The target is toxin YafO from Pasteurellaceae.

Target sequence: MPAKFTFLPILTNIPYIDRLAVGLALHHDTGKYPDFLGHSGGFEQNAKASDSQLHKIHIALYQNDWTLRTWQKRSGYTRTCDNFVIYVRHFFFDDCFQIIDILTPDAHKTLDSRISHYIELAEQFHALNQQEMSVIDFYTSSHQISKTITLTR

Starting minibinder sequence: SAVEEYLEARKIMLRKHALDVLLKEAEELGISPDGFDAWVETLTPEDVDQYKNVVRDDFDLTDEQLKEIFR

Co-folded model of the target and the binder:
Amino acid sequence: MPAKFTFLPILTNIPYIDRLAVGLALHHDTGKYPDFLGHSGGFEQNAKASDSQLHKIHIALYQNDWTLRTWQKRSGYTRTCDNFVIYVRHFFFDDCFQIIDILTPDAHKTLDSRISHYIELAEQFHALNQQEMSVIDFYTSSHQISKTITLTR
Amino acid sequence: SAVEEYLEARKIMLRKHALDVLLKEAEELGISPDGFDAWVETLTPEDVDQYKNVVRDDFDLTDEQLKEIFR
Repeated sequence: MPAKFTFLPILTNIPYIDRLAVGLALHHDTGKYPDFLGHSGGFEQNAKASDSQLHKIHIALYQNDWTLRTWQKRSGYTRTCDNFVIYVRHFFFDDCFQIIDILTPDAHKTLDSRISHYIELAEQFHALNQQEMSVIDFYTSSHQISKTITLTR
Repeated sequence: SAVEEYLEARKIMLRKHALDVLLKEAEELGISPDGFDAWVETLTPEDVDQYKNVVRDDFDLTDEQLKEIFR
């Protein structure tokens, strides 16, 4: 099933948040990486976060991120930097995802202090029923924004 | 001791994972299996350190833990 991405209302005013949502949908549907996304992972060392379907993926946000050797000459699988997109997959509607945060700067140092809050937000998303989910505006890879996204391997 | 044996086994597993990272990256870059060793020899020490960051992220390691594993 095609991935559907939304984001927390507090994120609405972040520049290009809709492009990020479409980029994540493209990544999940194709396995390819938008050029602004990189290495992804679960929360294997935190059972509660992993059980809550939290995900993180590296994102290039600043001019310096784009010039990193870990970004320019790497496949998406190995691109790393110090910013994460934090998002959650719904337990029951497993094609539905929500962006929770863009963790920057110093994402590796700050992640542990934020995980409990992210778990609470994930559980709020899981508590949404079918009626509540049906009124959410989701972005998919078929959105016209996808034409602006460069996919890499 | 049991603790020492566990830590050594974990270190070996993480070093094997680092090899798997390089194998997958070579595949993503279109490098044939026959060309893998030659490709690895083109990597600078800085490149090697950066591929270790993928291991760090996969296992949520600290920078100190990462350095100890690959001493």

All structures and binding outcomes described here are computed predictions, not measurements.

## Mutant 1: E25H+D47R

Problem: Binder E25 hydrogen-bonds to target S75 and T78, and binder D47 forms salt bridges with target R69 and R74. What does E25H+D47R do to the starting design, the first template?

Solution: Predicted binding is sharply reduced, and the mutant cannot be placed reliably on the target. An arginine facing two arginines probably repels them, and histidine may not reproduce the glutamate's hydrogen bonds, but the two effects cannot be separated here.

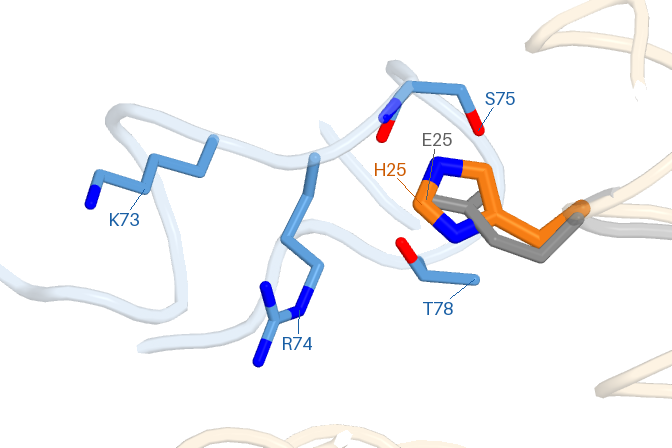
E25H overlaid on the earlier design's pose near target S75 and T78, with the old side chain gray, the new one orange and target residues blue. Here and below, any dashes link polar atoms that lie close in one sampled model; some don't hold up in repeat predictions, and the text doesn't count them.

## Mutant 2: D47Y

Problem: What happens when binder D47, the partner of target R69 and R74, is replaced on its own, as D47Y?

Solution: The modelled interface deteriorates greatly, again leaving no dependable pose. Tyrosine is bulky and uncharged, so this arginine-rich patch likely needs a compact acid.

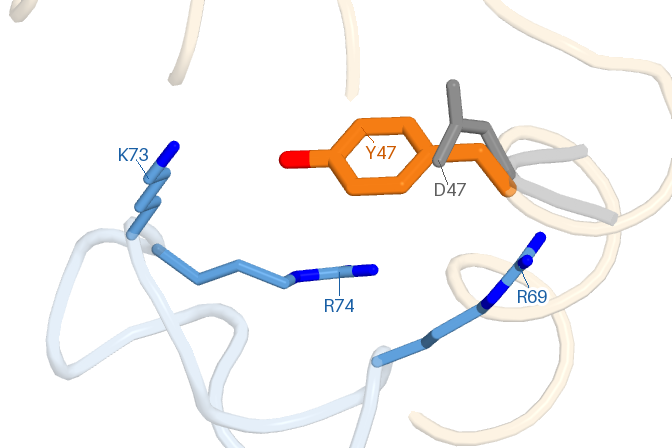
D47Y with target R69, K73 and R74.

## Mutant 3: D60E

Problem: Binder D60, in a loop, rests against target Q45 and pairs with target K56. How does the longer acid of D60E fare?

Solution: Predicted binding is improved, and this mutant becomes the template. E60 keeps both contacts and reaches target F43, while binder Q50 gains a hydrogen bond to target T80. The extra reach seems to outweigh sitting near the like-charged target E44.

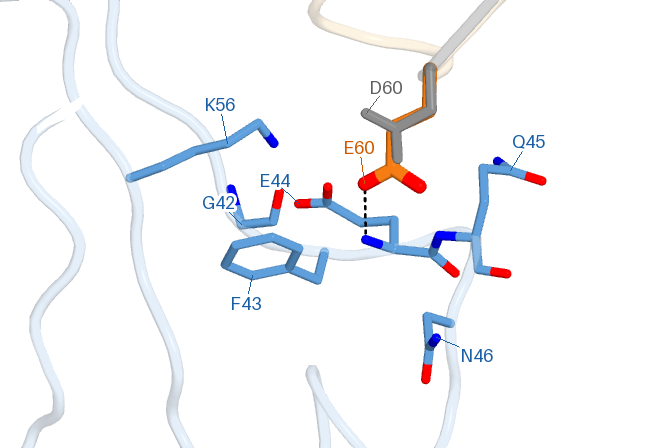
D60E with target F43, E44, Q45 and K56.

## Mutant 4: L29W+N53D

Problem: Binder L29 only grazes target S75, and binder N53 lies against target T80. What is the effect of L29W+N53D?

Solution: The pair is computed to be favorable, and both substitutions enter the template. W29 lies against target K73 and R74, and D53 stays on T80. Several contacts disappear, including the salt bridge from binder D47 to target R74. Added tryptophan surface or added negative charge near a basic patch could account for the gain.

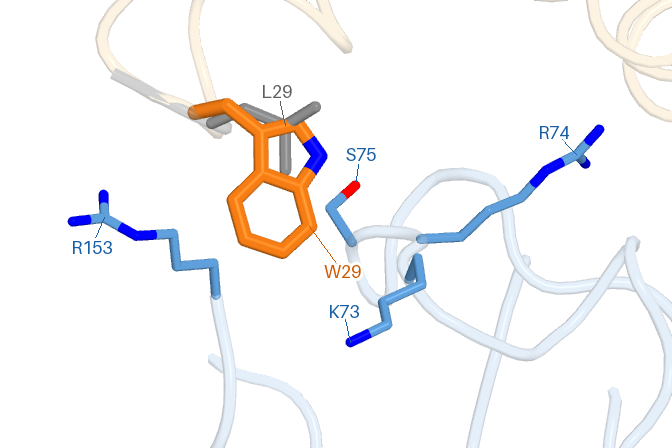
L29W with target K73, R74, S75 and R153.

## Mutant 5: D53N

Problem: Binder D53 sits against target T80. What follows from reverting it with D53N while W29 stays?

Solution: Predicted binding is greatly reduced, so D53 is kept. N53 hardly reaches T80, and binder E25 loses its packing against target S75. Since the two side chains are nearly the same size, the aspartate's charge probably matters, at least alongside W29.

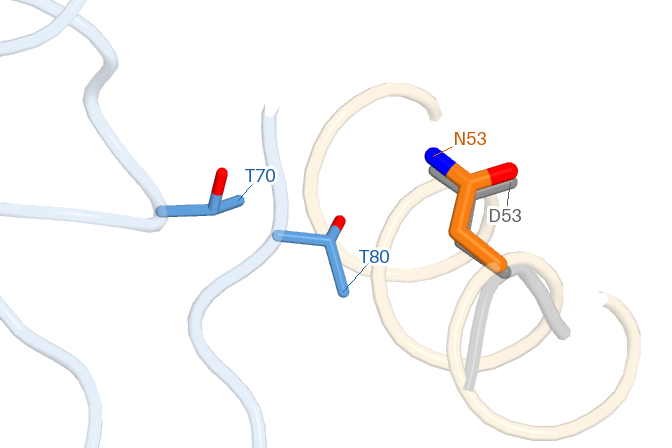
D53N with target T70 and T80.

## Mutant 6: A18L+W29L

Problem: Binder A18 has no lasting contact with the target, while binder W29 lies against target K73 and R74. What does A18L+W29L do?

Solution: The modelled interface improves, giving a new template with L18, L29, D53 and E60. L29 settles against target S75, and binder Q50 gains a hydrogen bond to target R69. L18 makes no lasting target contact either, so any contribution is probably indirect. Neither substitution can take sole credit, but tryptophan is evidently dispensable.

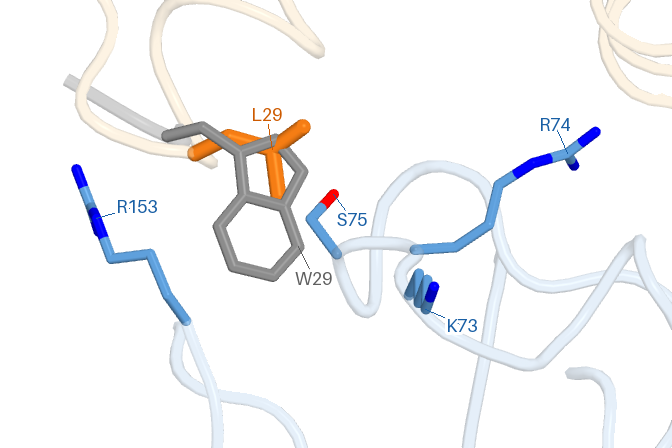
W29L with target K73, R74, S75 and R153.

## Mutant 7: K67E

Problem: Binder K67, in the fourth helix, makes no regular contact with the target. Does the charge reversal K67E matter?

Solution: Predicted binding is essentially unchanged, and the template keeps K67. E67 also stays clear of the target, suggesting that negative charge adds little this far from the interface.

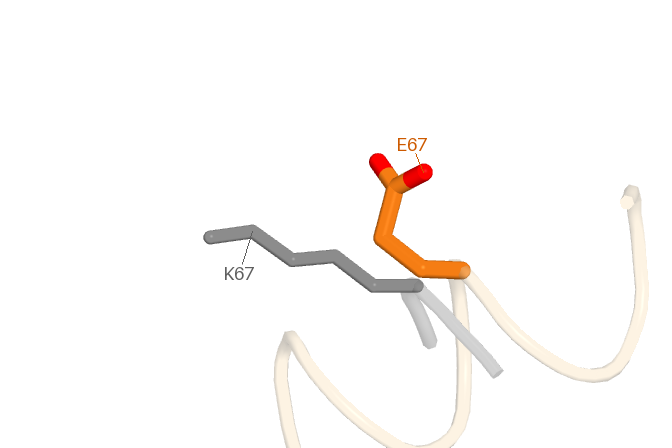
K67E, with no target residue near enough to be drawn.

## Mutant 8: K24R

Problem: Binder K24, in the first helix, lies against target Y77. How does K24R compare?

Solution: The substitution is computed to be about neutral and is not adopted. R24 also rests on Y77, as expected of another long, basic side chain. A salt bridge between binder E46 and target R69 disappears at no evident cost.

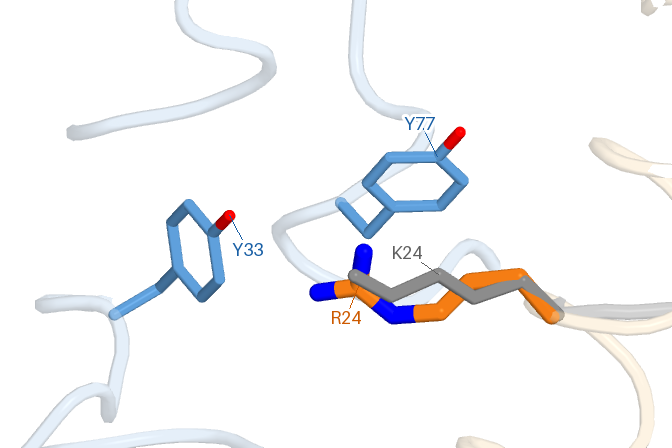
K24R with target Y33 and Y77.

## Mutant 9: K24R+E46K

Problem: Binder K24 contacts target Y77, and binder E46 both packs and pairs with target R69. What comes of K24R+E46K?

Solution: Predicted binding is about the same, so the template stands. R24 stays on Y77, and K46 still lies against R69 despite their like charges. The salt bridge at position 46 appears expendable, perhaps because it is exposed to solvent.

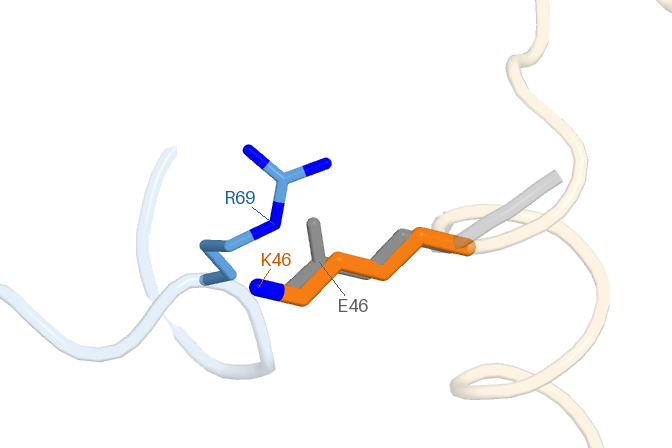
E46K with target R69.

## Mutant 10: V21R

Problem: Binder V21 just brushes target Y77 and T78. What does the long, charged side chain of V21R do?

Solution: The modelled interface deteriorates markedly, and V21 stays. R21 packs against Y77 and hydrogen-bonds to it, and binder D53 gains bonds to target R74 and T80, while binder E46 loses target R69. These contacts do not explain so large a drop, though arginine may be costly to accommodate near a basic surface.

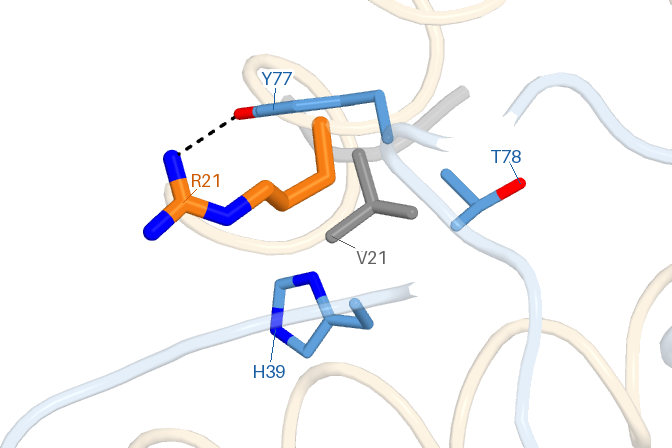
V21R with target H39, Y77 and T78.

## Mutant 11: E28P

Problem: Binder E28, late in the first helix, lies against target S75. What is the result of E28P?

Solution: It is computed to be strongly unfavorable. P28 keeps the S75 contact and adds packing and a backbone hydrogen bond to target R153, so lost contacts are not the explanation. Proline may strain the helix, and it removes a negative charge near basic target residues.

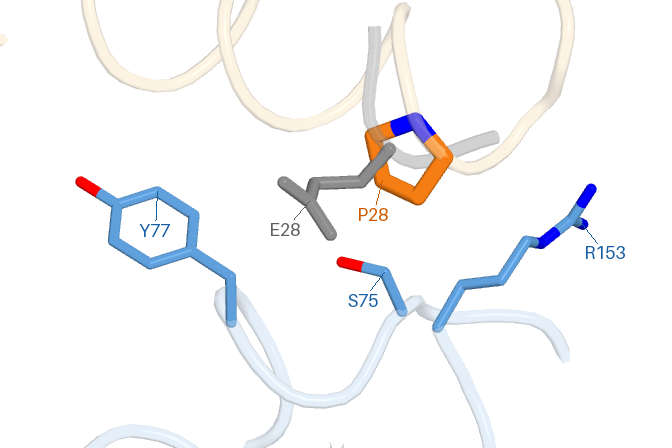
E28P with target S75, Y77 and R153.

## Mutant 12: E28A+D57Q

Problem: Binder E28 contacts target S75, and binder D57 hydrogen-bonds to target H58 and H108. How does E28A+D57Q fare?

Solution: Predicted binding is much reduced. A28 touches target R153 instead of S75, while Q57 keeps both histidine bonds and packs against target T80 and H108. Binder Q50 loses its bond to target R69, and binder R56 its packing against H108. Removing two acids may be the cause, which would fit E28P, but neither substitution is tested alone.

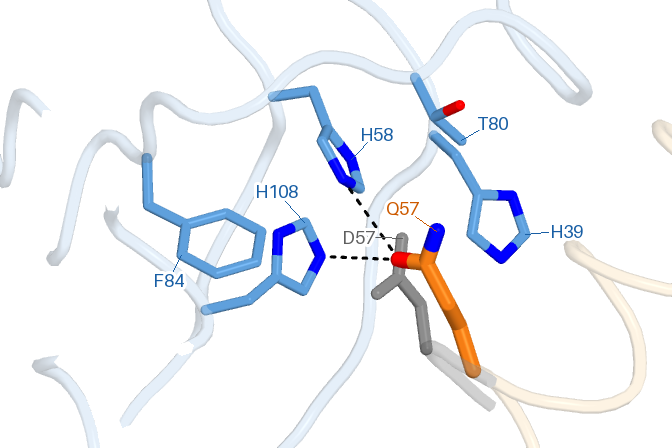
D57Q with target H39, H58, T80 and H108.

## Mutant 13: V54I

Problem: Binder V54, in the third helix, nestles against target H39 and T78. What does the extra carbon of V54I do?

Solution: Predicted binding is practically unchanged, and valine is retained. I54 touches the same two residues, so the site seems to accept either branched hydrophobic side chain.

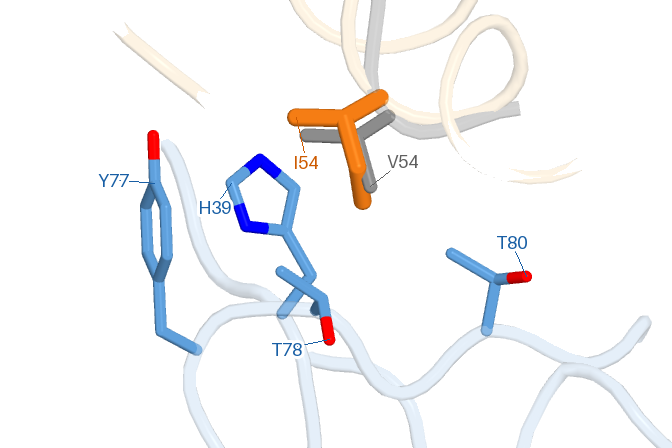
V54I with target H39, Y77, T78 and T80.

## Mutant 14: K24Q+E25D

Problem: Binder K24 rests on target Y77, while binder E25 packs against and hydrogen-bonds to target S75 and T78. What does K24Q+E25D change?

Solution: The modelled interface deteriorates severely. Q24 stays on Y77, and D25 keeps the hydrogen bonds but no longer packs against S75. Binder E46 and Q50 lose bonds to target R69. The shorter acid may pull the binder out of position, although losing the lysine could also contribute.

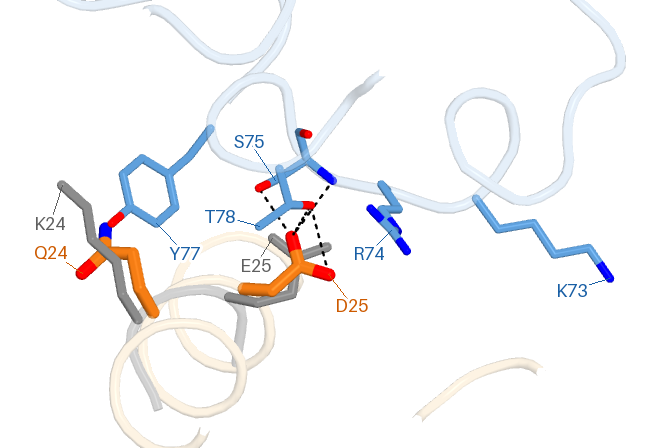
K24Q+E25D with target S75, Y77 and T78.

## Mutant 15: K24R+R56K

Problem: Binder K24 contacts target Y77, and binder R56 lies against target H108 and hydrogen-bonds to it. What is the effect of K24R+R56K?

Solution: The pair is computed to be roughly neutral and is not carried forward. R24 remains on Y77, whereas K56 of the binder scarcely reaches H108. The arginine's hydrogen bond therefore seems to contribute little.

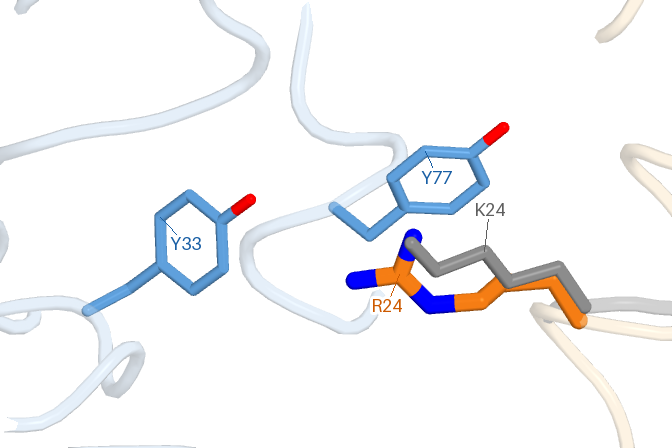
K24R with target Y33 and Y77.

## Mutant 16: K24Y+E25Q

Problem: Binder K24 lies on target Y77, and binder E25 bonds to target T78 and to both the side chain and backbone of target S75. How does K24Y+E25Q compare?

Solution: Predicted binding is steeply reduced. Y24 stays against Y77. Q25 still hydrogen-bonds to S75 and T78 but loses the S75 backbone bond and packing, and binder Q50 loses its bond to target R69. Position 25 plausibly needs both glutamate's length and its charge, though every substitution there comes with a second change.

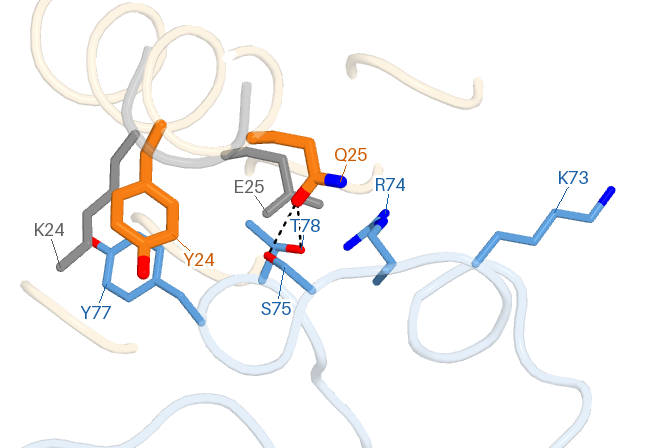
K24Y+E25Q with target S75, Y77 and T78.

## Mutant 17: V54Y+E60L

Problem: Binder V54 contacts target H39 and T78. In this template, binder E60 lies against target Q45 and hydrogen-bonds to its backbone. What does V54Y+E60L do?

Solution: The combination is computed to be highly unfavorable, and no trustworthy pose emerges. Tyrosine may be too large for a site that accepts valine and isoleucine, and leucine's side chain cannot hydrogen-bond. Either could be responsible.

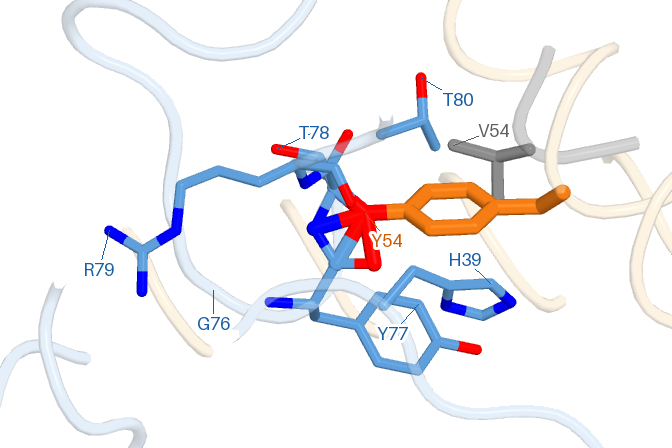
V54Y with target H39, Y77, T78 and T80.

## Mutant 18: Y51Q

Problem: Binder Y51 lies against both target R74 and T78. What happens with Y51Q?

Solution: Predicted binding is greatly reduced. Q51 packs only against T78, and binder Q50 shifts its hydrogen bond from target R69 to R74. The aromatic ring probably gives R74 a broad surface that glutamine cannot supply.

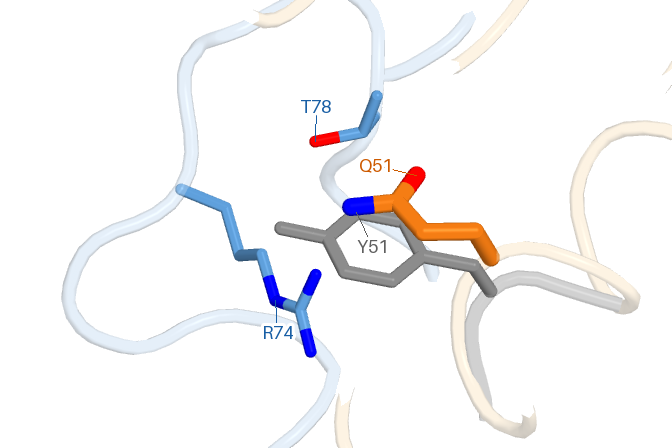
Y51Q with target R74 and T78.

## Mutant 19: F59Y

Problem: Binder F59 makes only glancing contact with target Q45. Does the hydroxyl added by F59Y make a difference?

Solution: Predicted binding is virtually unchanged, and F59 stays. Y59 is just as marginal against Q45, and its hydroxyl apparently finds no target partner. Binder E46 loses its packing against target R69 with no clear consequence.

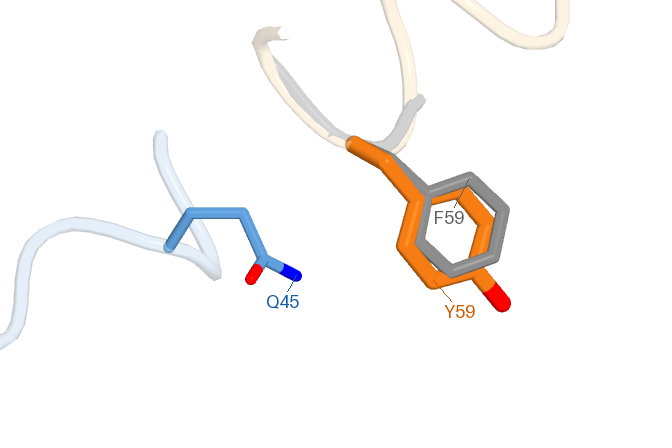
F59Y with target Q45.

## The resulting design

The best design is mutant 6, which differs from the start by A18L+N53D+D60E. Its modelled interface is confident, and its predicted binding is greatly improved over the start.

Final sequence: SAVEEYLEARKIMLRKHLLDVLLKEAEELGISPDGFDAWVETLTPEDVDQYKDVVRDDFELTDEQLKEIFR

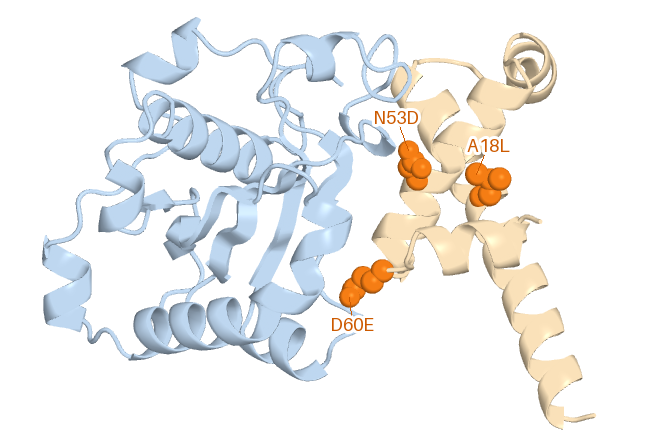
The whole final complex, with the target pale blue, the binder pale orange and side chains that differ from the start as orange spheres.

## What YafO asks of a binder

The predictions favor well-placed acids on the binder: D47 against target R69, D53 beside target T80, and E60 reaching the target loop around Q45. With less certainty, they favor E25 bonded to target S75 and T78, and E28 next to S75. Binder D57 and D58 hydrogen-bond to the target histidines H58, H108 and H39, though neither is tested alone.

For packing, the predictions favor an aromatic Y51 against target R74 and T78, and valine or isoleucine at binder position 54 against target H39 and T78. Binder position 24 accepts lysine or arginine, and positions 46, 56, 59 and 67 tolerate the substitutions tried.

They disfavor replacing the acid at binder position 47 or 53, arginine at 21, proline at 28 and glutamine at 51. Tyrosine at 54, leucine at 60 and departures from glutamate at 25 are also suspect, on the evidence of double mutants. Extra contacts alone do not ensure better predicted binding to this target.